Side-chain swaps in a minibinder against a sigma factor domain protein

The target was the RNA polymerase sigma factor 70 region 4 type 2 domain-containing protein from Streptomyces.

Target sequence: MSITLPVEYRAFYQLHEGPYLRYTQERLNDQGASRQVVETTFGNLATIWPTVISSSRPAAVAWRLLDALIASALRARQVRGCDMVHRALPHPQADVVILRCRLQLSEDQTADLLGVEKPTVASRLRMAQRILPELENCSASPSSAGVRR

Starting binder sequence: MSEKERKRALSAEELVDVYVARGGSVDGDISDQMAFLDSVGFPYDKSDEDVKRALRVVSKLKGRQGMEMLIAVYKVAYEDYKEAKAAQ

A model of the two together, with the target as the first chain:
């Protein structure tokens, strides 16, 4: 019985924990470190939950916390700089590229995770494609995972 | 597995797709979304103050994301209900 954590916090965890882990694994390429980062993210969210859920964009707040903890983990592992996507693109575009292209998440799923509107996701992907034209093939509408051919 | 068990096993995304396919609107009245989820079969303790608060909080979220959170609240509330019944 999980009666100490708010119901809507546990709902948020249920929806986001998996995608957060997949994204973090793309950033760290280390399953143990990735599990620890995601676990810490949700632990910190629990301590500030009333502030998070009352904000205008709870998912955006949570995403920012995840990103900060990934950056901290990269520094602690003495890995300088960002992954290749984040080195090549501004941060918001890099996030969209990883989620849409590497993880094959839909525009809707990406918007939900980032806490932004669907057109913002589309705009960020188009901007990324102007900077890195080799990303053209990831603009197709995604289907269920593993069906992009 | 029963038909209700199969529907409850659908993801939040899949349940939104079912709702929309049946003519539901993610921008419509939350009471319609809740009625749909009641028909799927997520029993919960309607007097539970934590669930009532969660429903009020997520009702402020819009669109598809809002309905996915509503579904997730229903799933959490159902799991709590099952655990409470099992402990009796």
């Amino acid at each position: 019985m999980s009666i100490t954590l708010p119901v809507e916090y546990r709902a948020f965890y249920q929806l986001h924990e998996g995608p957060y882990l997949r994204y973090t694994q793309e950033r760290l390429n280390d399953q143990g470190a990735s599990r620890q980062v995601v676990e810490t993210t949700f632990g910190n969210l629990a301590t500030i939950w009333p502030t998070v859920i009352s904000s205008s964009r709870p998912a955006a707040v949570a995403w920012r916390l995840l990103d900060a903890l990934i950056a901290s983990a990269l520094r602690a592992r003495q890995v300088r700089g960002c992954d290749m996507v984040h080195r090549a693109l501004p941060h918001p575009q890099a996030d969209v590229v990883i989620l849409r292209c590497r993880l094959q998440l839909s525009e809707d799923q990406t918007a939900d995770l980032l806490g932004v509107e669907k057109p913002t996701v589309a705009s960020r992907l188009r901007m990324a494609q102007r900077i890195l034209p080799e990303l053209e093939n990831c603009s197709a509408s995604p289907s269920s995972a593993g069906v992009r051919r | 597995m029963s038909e209700k068990e199969r529907k409850r096993a659908l993801s939040a995304e899949e349940l939104v797709d079912v709702y929309v396919a049946r003519g539901g609107s993610v921008d419509g009245d939350i009471s319609d979304q809740m009625a749909f989820l009641d028909s799927v079969g997520f029993p919960y303790d309607k007097s539970d103050e934590d669930v009532k608060r969660a429903l009020r909080v997520v009702s402020k979220l819009k669109g598809r994301q809002g309905m996915e959170m509503l579904i997730a609240v229903y799933k959490v509330a159902y799991e709590d209900y099952k655990e409470a019944k099992a402990a009796q």

All structures and binding effects described here were predicted by computation, and none was measured.

The first step combined two swaps in the binder, A54→Y and V76→D. A54 rested against the target's V7 and E8, and V76 against its V7, R10 and A11. The computed verdict on the pair was greatly reduced binding. No reliable bound arrangement emerged. Tyrosine may have been too large for the alanine's place, or aspartate too polar for the valine's, but the two effects could not be separated.

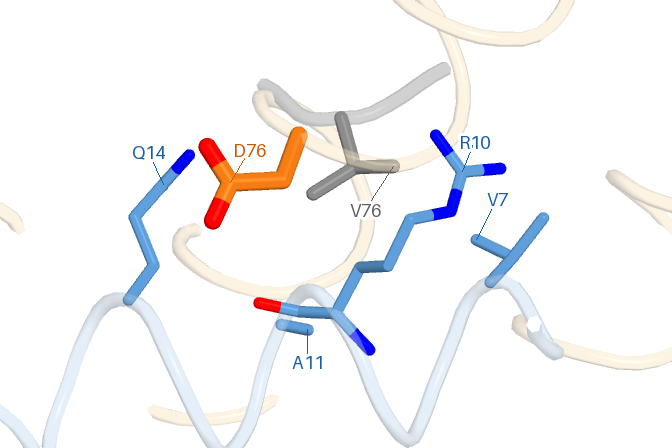
V76→D laid onto the earlier pose near target V7, R10, A11 and Q14, with the old side chain gray, the new one orange and target residues blue. Throughout, dashed lines are the polar contacts of just the one model drawn; only those that persist from model to model count as bonds in the text.

The second step returned to the starting binder with E68→Y and A72→L. E68 lay close to the like-charged D112 of the target, while A72 touched target A11 and L15. In the prediction, these swaps seemed to leave affinity about intact, and neither was kept. Y68 reached target L15, L72 kept the alanine's partners, and binder L61 and V73 gained contact with target P58 and V7, respectively. Binder E13, however, lost its hydrogen bond to target Q109, so gains and losses may have cancelled.

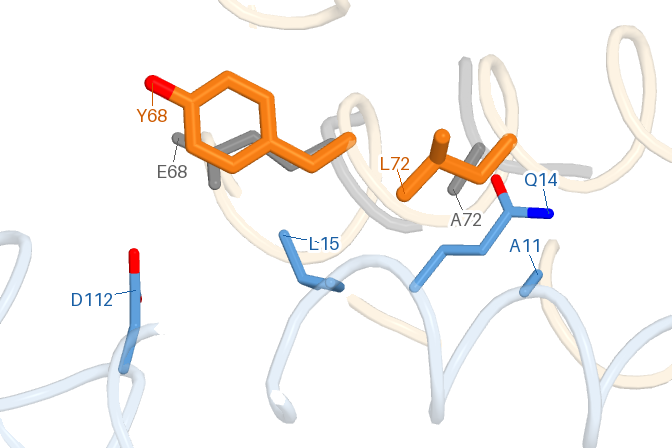
A72→L and E68→Y with target A11, Q14, L15 and D112.

Next came A72→F alone, replacing the alanine that met target A11 and L15. Applied to this binder, it was predicted to be detrimental to binding. F72 retained both partners and added target Q14, and binder V73 reached target V7. The extra contact did not explain the decline, though a rigid ring may have fitted poorly where a methyl group had sufficed.

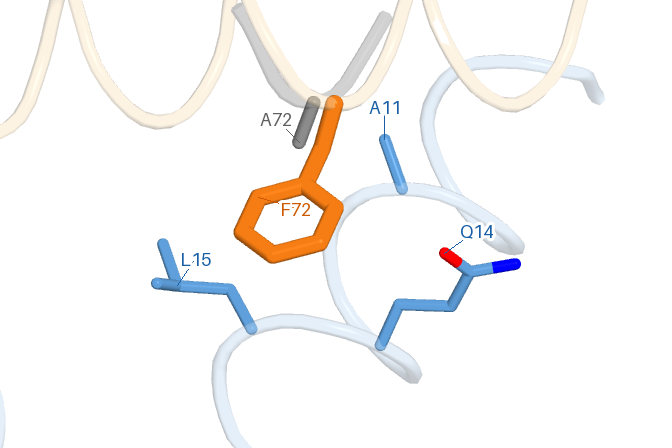
A72→F with target A11, Q14 and L15.

The fourth step paired A54→H with V58→L. A54 sat against target V7 and E8, and V58 only grazed E8. With both applied, modelled binding was sharply reduced. The binder could not be placed on the target with any certainty. Both swaps added bulk near target E8, which made crowding a plausible cause, although neither could be blamed individually.

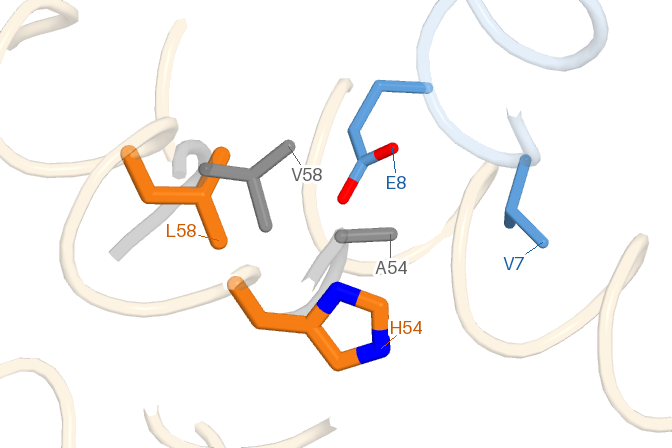
A54→H and V58→L with target V7 and E8.

The fifth step was V76→E, at the valine nestled among target V7, R10 and A11. After this swap, the binder showed a large predicted loss in affinity relative to the best design so far, still the starting one. It had no dependable docked position. Although target R10 offered an opposite charge, V7 and A11 are nonpolar, and burying a carboxylate against them probably cost too much. The aspartate in the first step may have had the same problem.

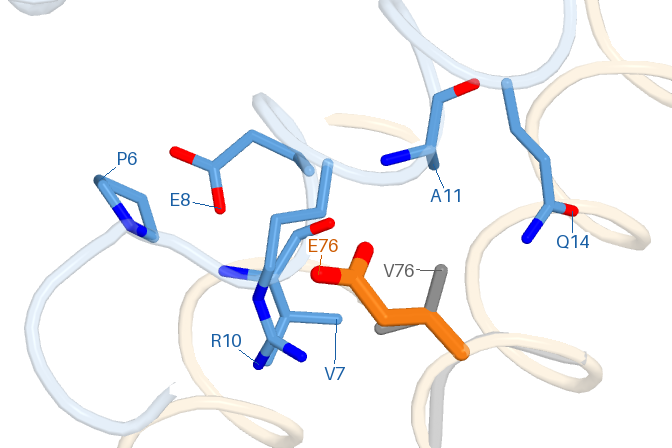
V76→E laid onto the earlier pose, with target P6, V7, E8, R10, A11 and Q14.

D50→I then replaced a binder aspartate that only brushed target V7. The computed verdict was much weaker binding. No trustworthy complex formed, and so faint an original contact could not account for that. The aspartate may have mattered to the binder's own helix instead.

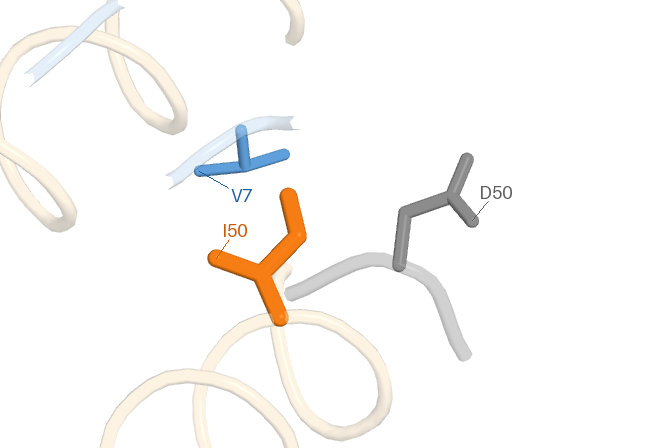
D50→I laid onto the earlier pose beside target V7.

The seventh step joined R64→Q to V76→I. R64 leaned on target D108, and V76 on target V7, R10 and A11. Together the swaps seemed to diminish predicted affinity. I76 kept the valine's partners and added target Q14, and binder V73 reached target V7. Q64 made no lasting contact, and binder E13 lost its hydrogen bond to target Q109. Removing a positive charge beside an acidic patch was a plausible cause, but the isoleucine may also have contributed.

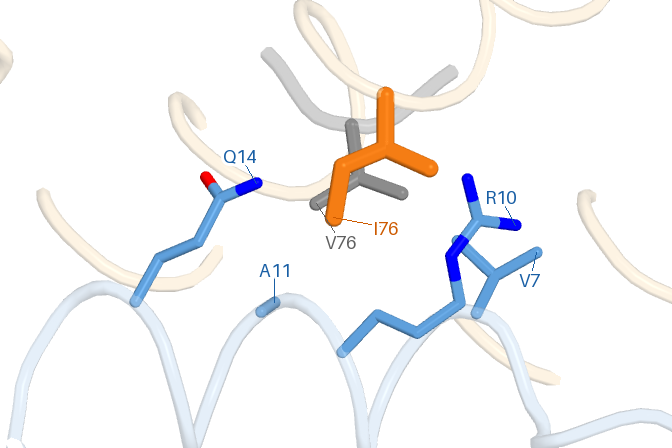
V76→I with target V7, R10, A11 and Q14.

The eighth step introduced Q65→Y and E83→A. Q65 lay against target D112 and hydrogen-bonded to its backbone, whereas E83 had no regular partner on the target. Applied to this binder, the pair was predicted to be beneficial, and it became the best design so far. Y65 gave up the backbone bond but still touched D112, and it both rested against and hydrogen-bonded to target H16. A83 stayed clear of the target. Tyrosine's broad ring and polar tip offered a likely explanation, though this step alone could not assign the credit.

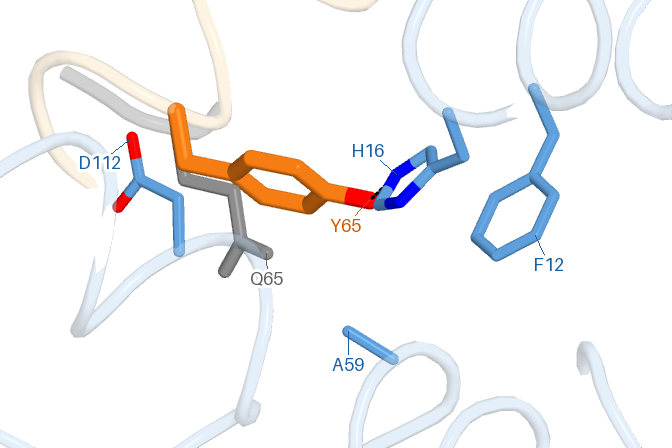
Q65→Y with target F12, H16, A59 and D112.

Working from that design, Y65→V replaced the tyrosine that spanned target H16 and D112. With it applied, binding was presumably much reduced, according to the model. V65 touched only D112. Valine is short and has no hydrogen-bonding group in its side chain, so the result suggested that reaching H16 mattered.

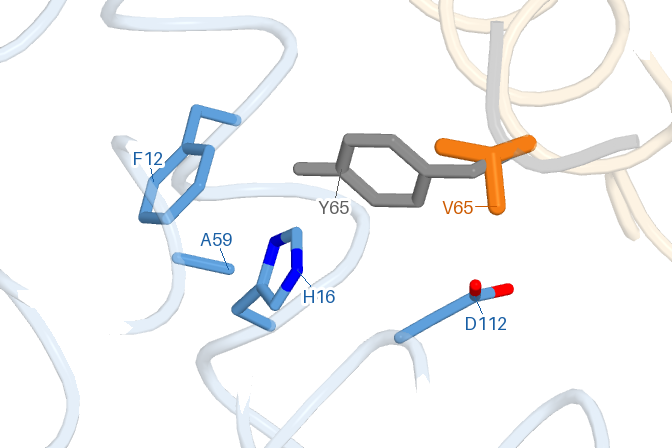
Y65→V with target F12, H16, A59 and D112.

The tenth step tried A54→M, at the alanine facing target V7 and E8. Afterwards the binder showed a steep drop in computed affinity relative to the best design so far. Its pose shifted, and M54 held no consistent contact with the target. Binder R64 now hydrogen-bonded to the backbone of target I53 and S55, and Y65 met I53, but binder E13 left target Q109 and V57 left I53. The longer side chain probably could not fit the original arrangement, in keeping with the earlier variants carrying tyrosine or histidine here.

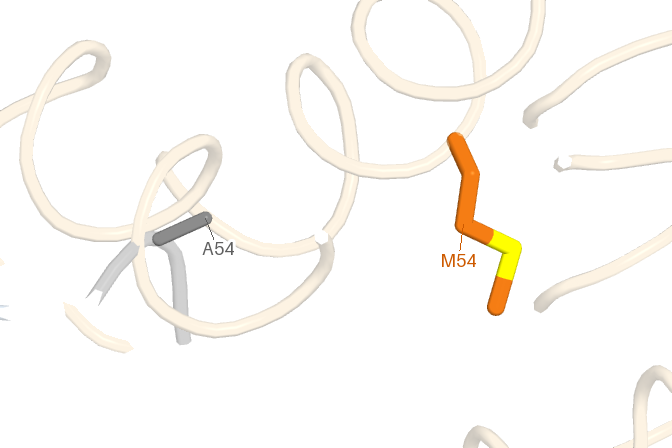
A54→M with the old binder laid onto the new pose and no target residue close enough to be drawn.

Y65→H followed, exchanging the ring that engaged target H16 and D112 for a smaller one. The predicted verdict was reduced binding. H65 stayed against D112 but lost both the hydrogen bond and the close contact with H16. As with valine, losing H16 was the likely cost in this background.

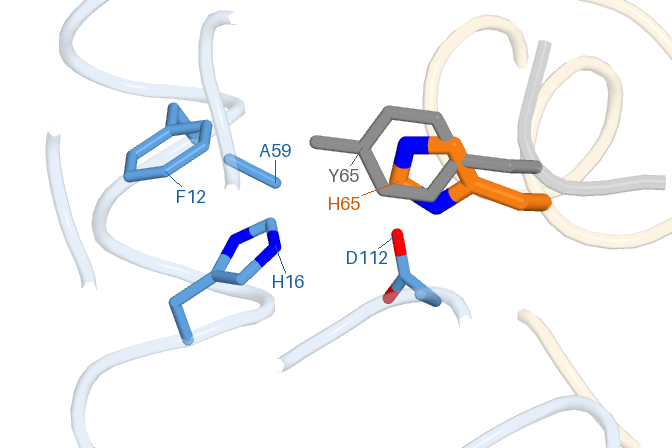
Y65→H with target F12, H16, A59 and D112.

The twelfth step, E79→A, removed a binder glutamate that had no persistent contact with the target. It seemed to diminish modelled affinity severely. A79 made no contact either, and the only difference at the interface was that binder E13 no longer rested against target Q109. The contacts did not explain a loss of this size.

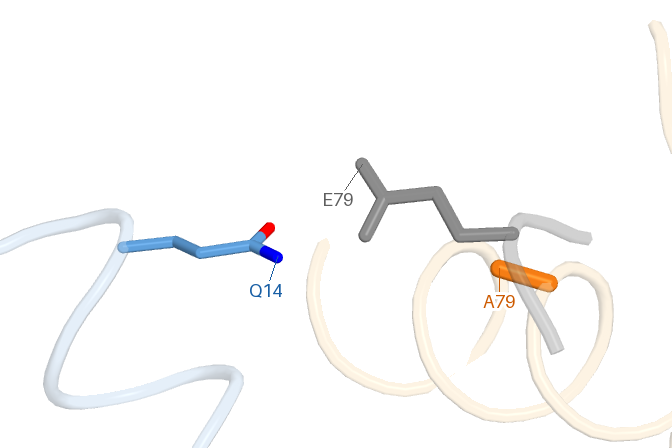
E79→A with target Q14.

Next, R53→E reversed the charge of a binder arginine that formed a salt bridge with target E8. Applied to this binder, it was predicted to be highly detrimental. The model found no convincing way to dock the variant. An attraction to E8 had probably turned into a repulsion, just beside the snug contact made by binder A54.

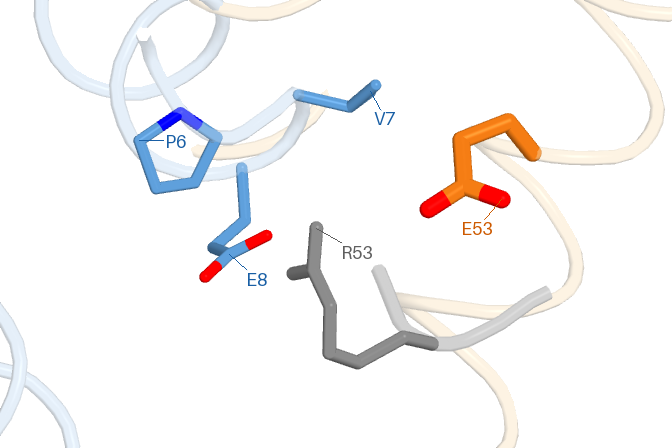
R53→E laid onto the earlier pose, with target P6, V7 and E8.

The fourteenth step combined V57→I and E79→Y. V57 touched target E8 and I53, while E79 had no settled partner. With these applied, binding was expected to be greatly reduced. I57 kept the same neighbours and Y79 found none. Binder E13 lost its close fit against target Q109, and binder E68 moved away from target D112. These changes explained little, but both variants lacking E79 had now fared very poorly, hinting at an indirect role for it.

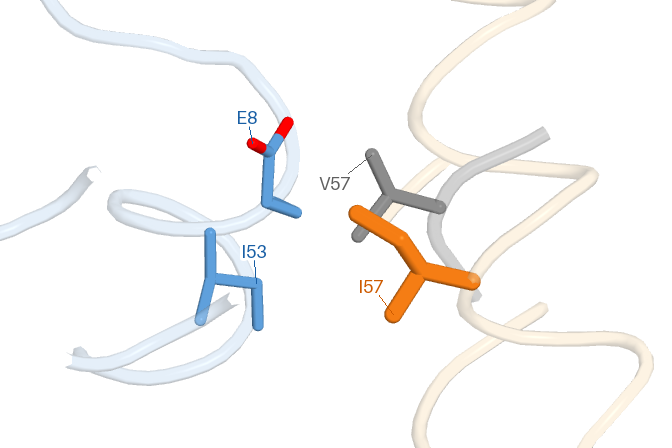
V57→I with target E8 and I53.

Then came E68→L, at the binder glutamate lying near the equally negative D112 of the target. After this swap, the binder showed a predicted gain in affinity and became the new best design so far. L68 settled against target L15 and D112, binder R64 formed a salt bridge with D112, and Y65 extended its contact to target A59. Leucine probably relieved a repulsion, freed D112 to pair with the arginine and gave L15 a nonpolar partner. Tyrosine here had also reached L15 in the second step, without a net benefit, but it had come with another swap.

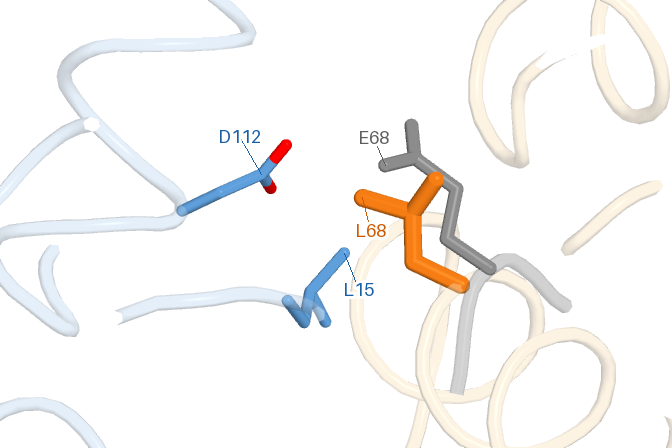
E68→L with target L15 and D112.

On that background, R64→H replaced the arginine that lay against target D108 and formed the salt bridge with D112. The computed verdict was essentially unchanged binding, and the swap was not kept. H64 still touched D108 and hydrogen-bonded to D112, although binder E13 lost its hydrogen bond to target Q109 and L68 slipped off D112. A hydrogen bond could apparently stand in for the salt bridge.

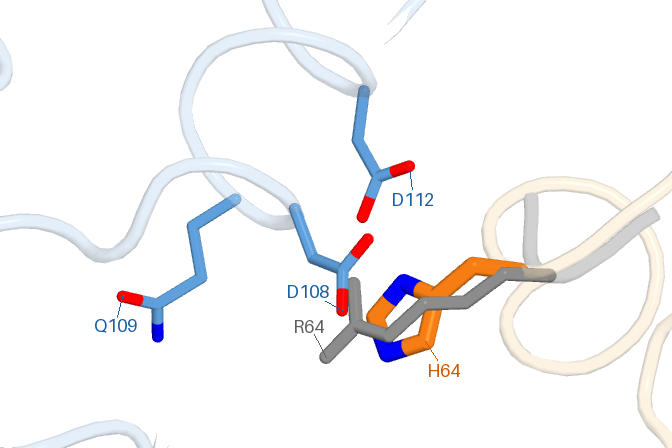
R64→H with target D108, Q109 and D112.

The seventeenth step, E13→D, shortened a binder glutamate that touched and hydrogen-bonded to target Q109 while lying near the like-charged D112. It seemed to leave predicted affinity intact, so the best design so far stood. D13 reproduced all of these interactions, suggesting that the exact length of the acidic side chain mattered little.

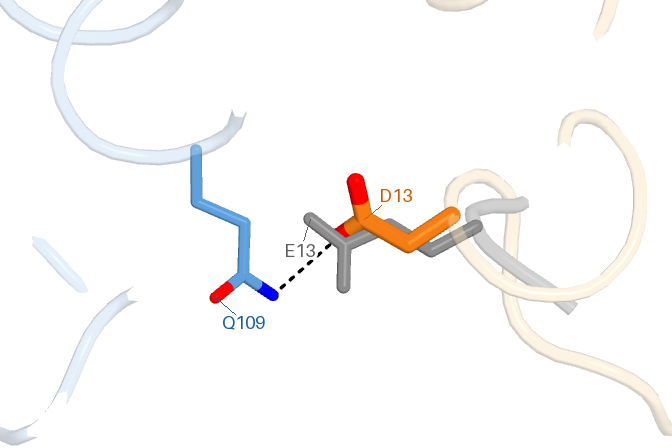
E13→D with target Q109.

The eighteenth step revisited Y65→H, now with L68 present. The tyrosine hydrogen-bonded to target H16 and lay against H16, A59 and D112. Applied to this binder, the swap was predicted to be roughly neutral, and Y65 was retained. H65 lost the snug contacts with H16 and A59 but stayed against D112 and, unlike in the eleventh step, kept the hydrogen bond to H16. That bond may explain the different outcomes, and it showed how a swap's effect could depend on its neighbours.

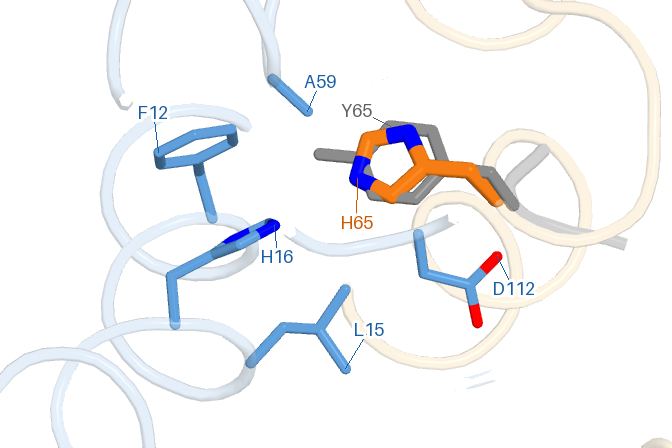
Y65→H with target F12, L15, H16, A59 and D112.

The nineteenth step paired E13→M with A54→I. E13 touched and hydrogen-bonded to target Q109, near D112, and A54 sat against target V7 and E8. With both applied, modelled binding was reduced, and they were discarded. M13 still touched Q109 and removed the like charge near D112, but lost the hydrogen bond. I54 kept the alanine's partners, binder V73 gained target A11, and L68 lost target D112. The missing bond, the added bulk at position 54, or both could have been responsible.

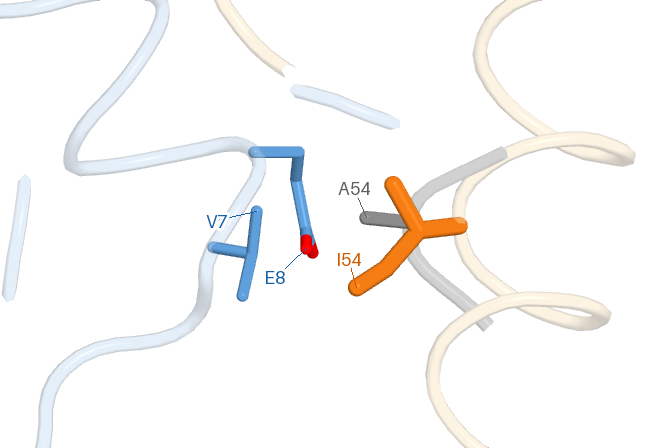
A54→I with target V7 and E8.

The best design overall was the one from the fifteenth step, carrying Q65→Y, E68→L and E83→A. It was predicted to bind far better than the starting binder, with a confidently modelled interface.

Final binder sequence: MSEKERKRALSAEELVDVYVARGGSVDGDISDQMAFLDSVGFPYDKSDEDVKRALRVVSKLKGRYGMLMLIAVYKVAYEDYKAAKAAQ

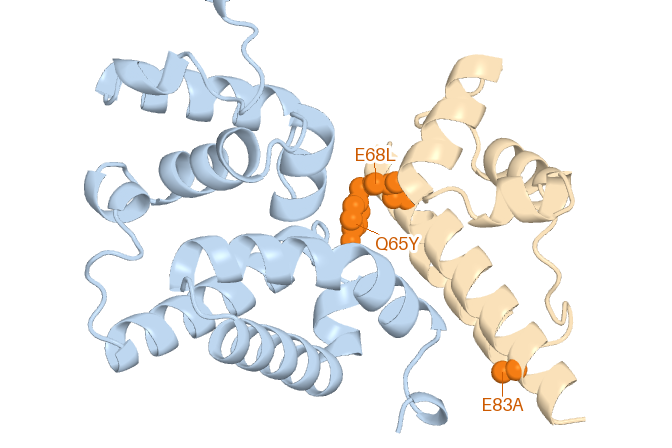
The whole final complex, with the target pale blue, the binder pale orange and the side chains that differ from the start as orange spheres.

The predictions favored a binder helix presenting nonpolar side chains to the target's helical stretch from V7 to L15. Binder L68 met L15, M69 met F12 and L15, A72 met A11, V73 met E8, and V76 met V7, R10 and A11. Beside these, binder V57 and L61 covered target I53 and P58, and a small alanine at 54 fitted against V7 and E8. Around that core, the predictions favored a ring at binder position 65 able to hydrogen-bond to target H16, with tyrosine doing so in both backgrounds. They also favored arginine or histidine at 64 facing target D108 and D112, and glutamate or aspartate at 13 facing Q109. Binder D80 paired with target R10 throughout the first and final designs, though it was never varied.

The predictions disfavored acidic side chains at binder positions 53, 68 and 76, phenylalanine at 72 and valine at 65, and every variant with a larger residue at 54 fared worse. They also favored leaving binder D50 and E79 alone, even though these residues had little or no contact with the target.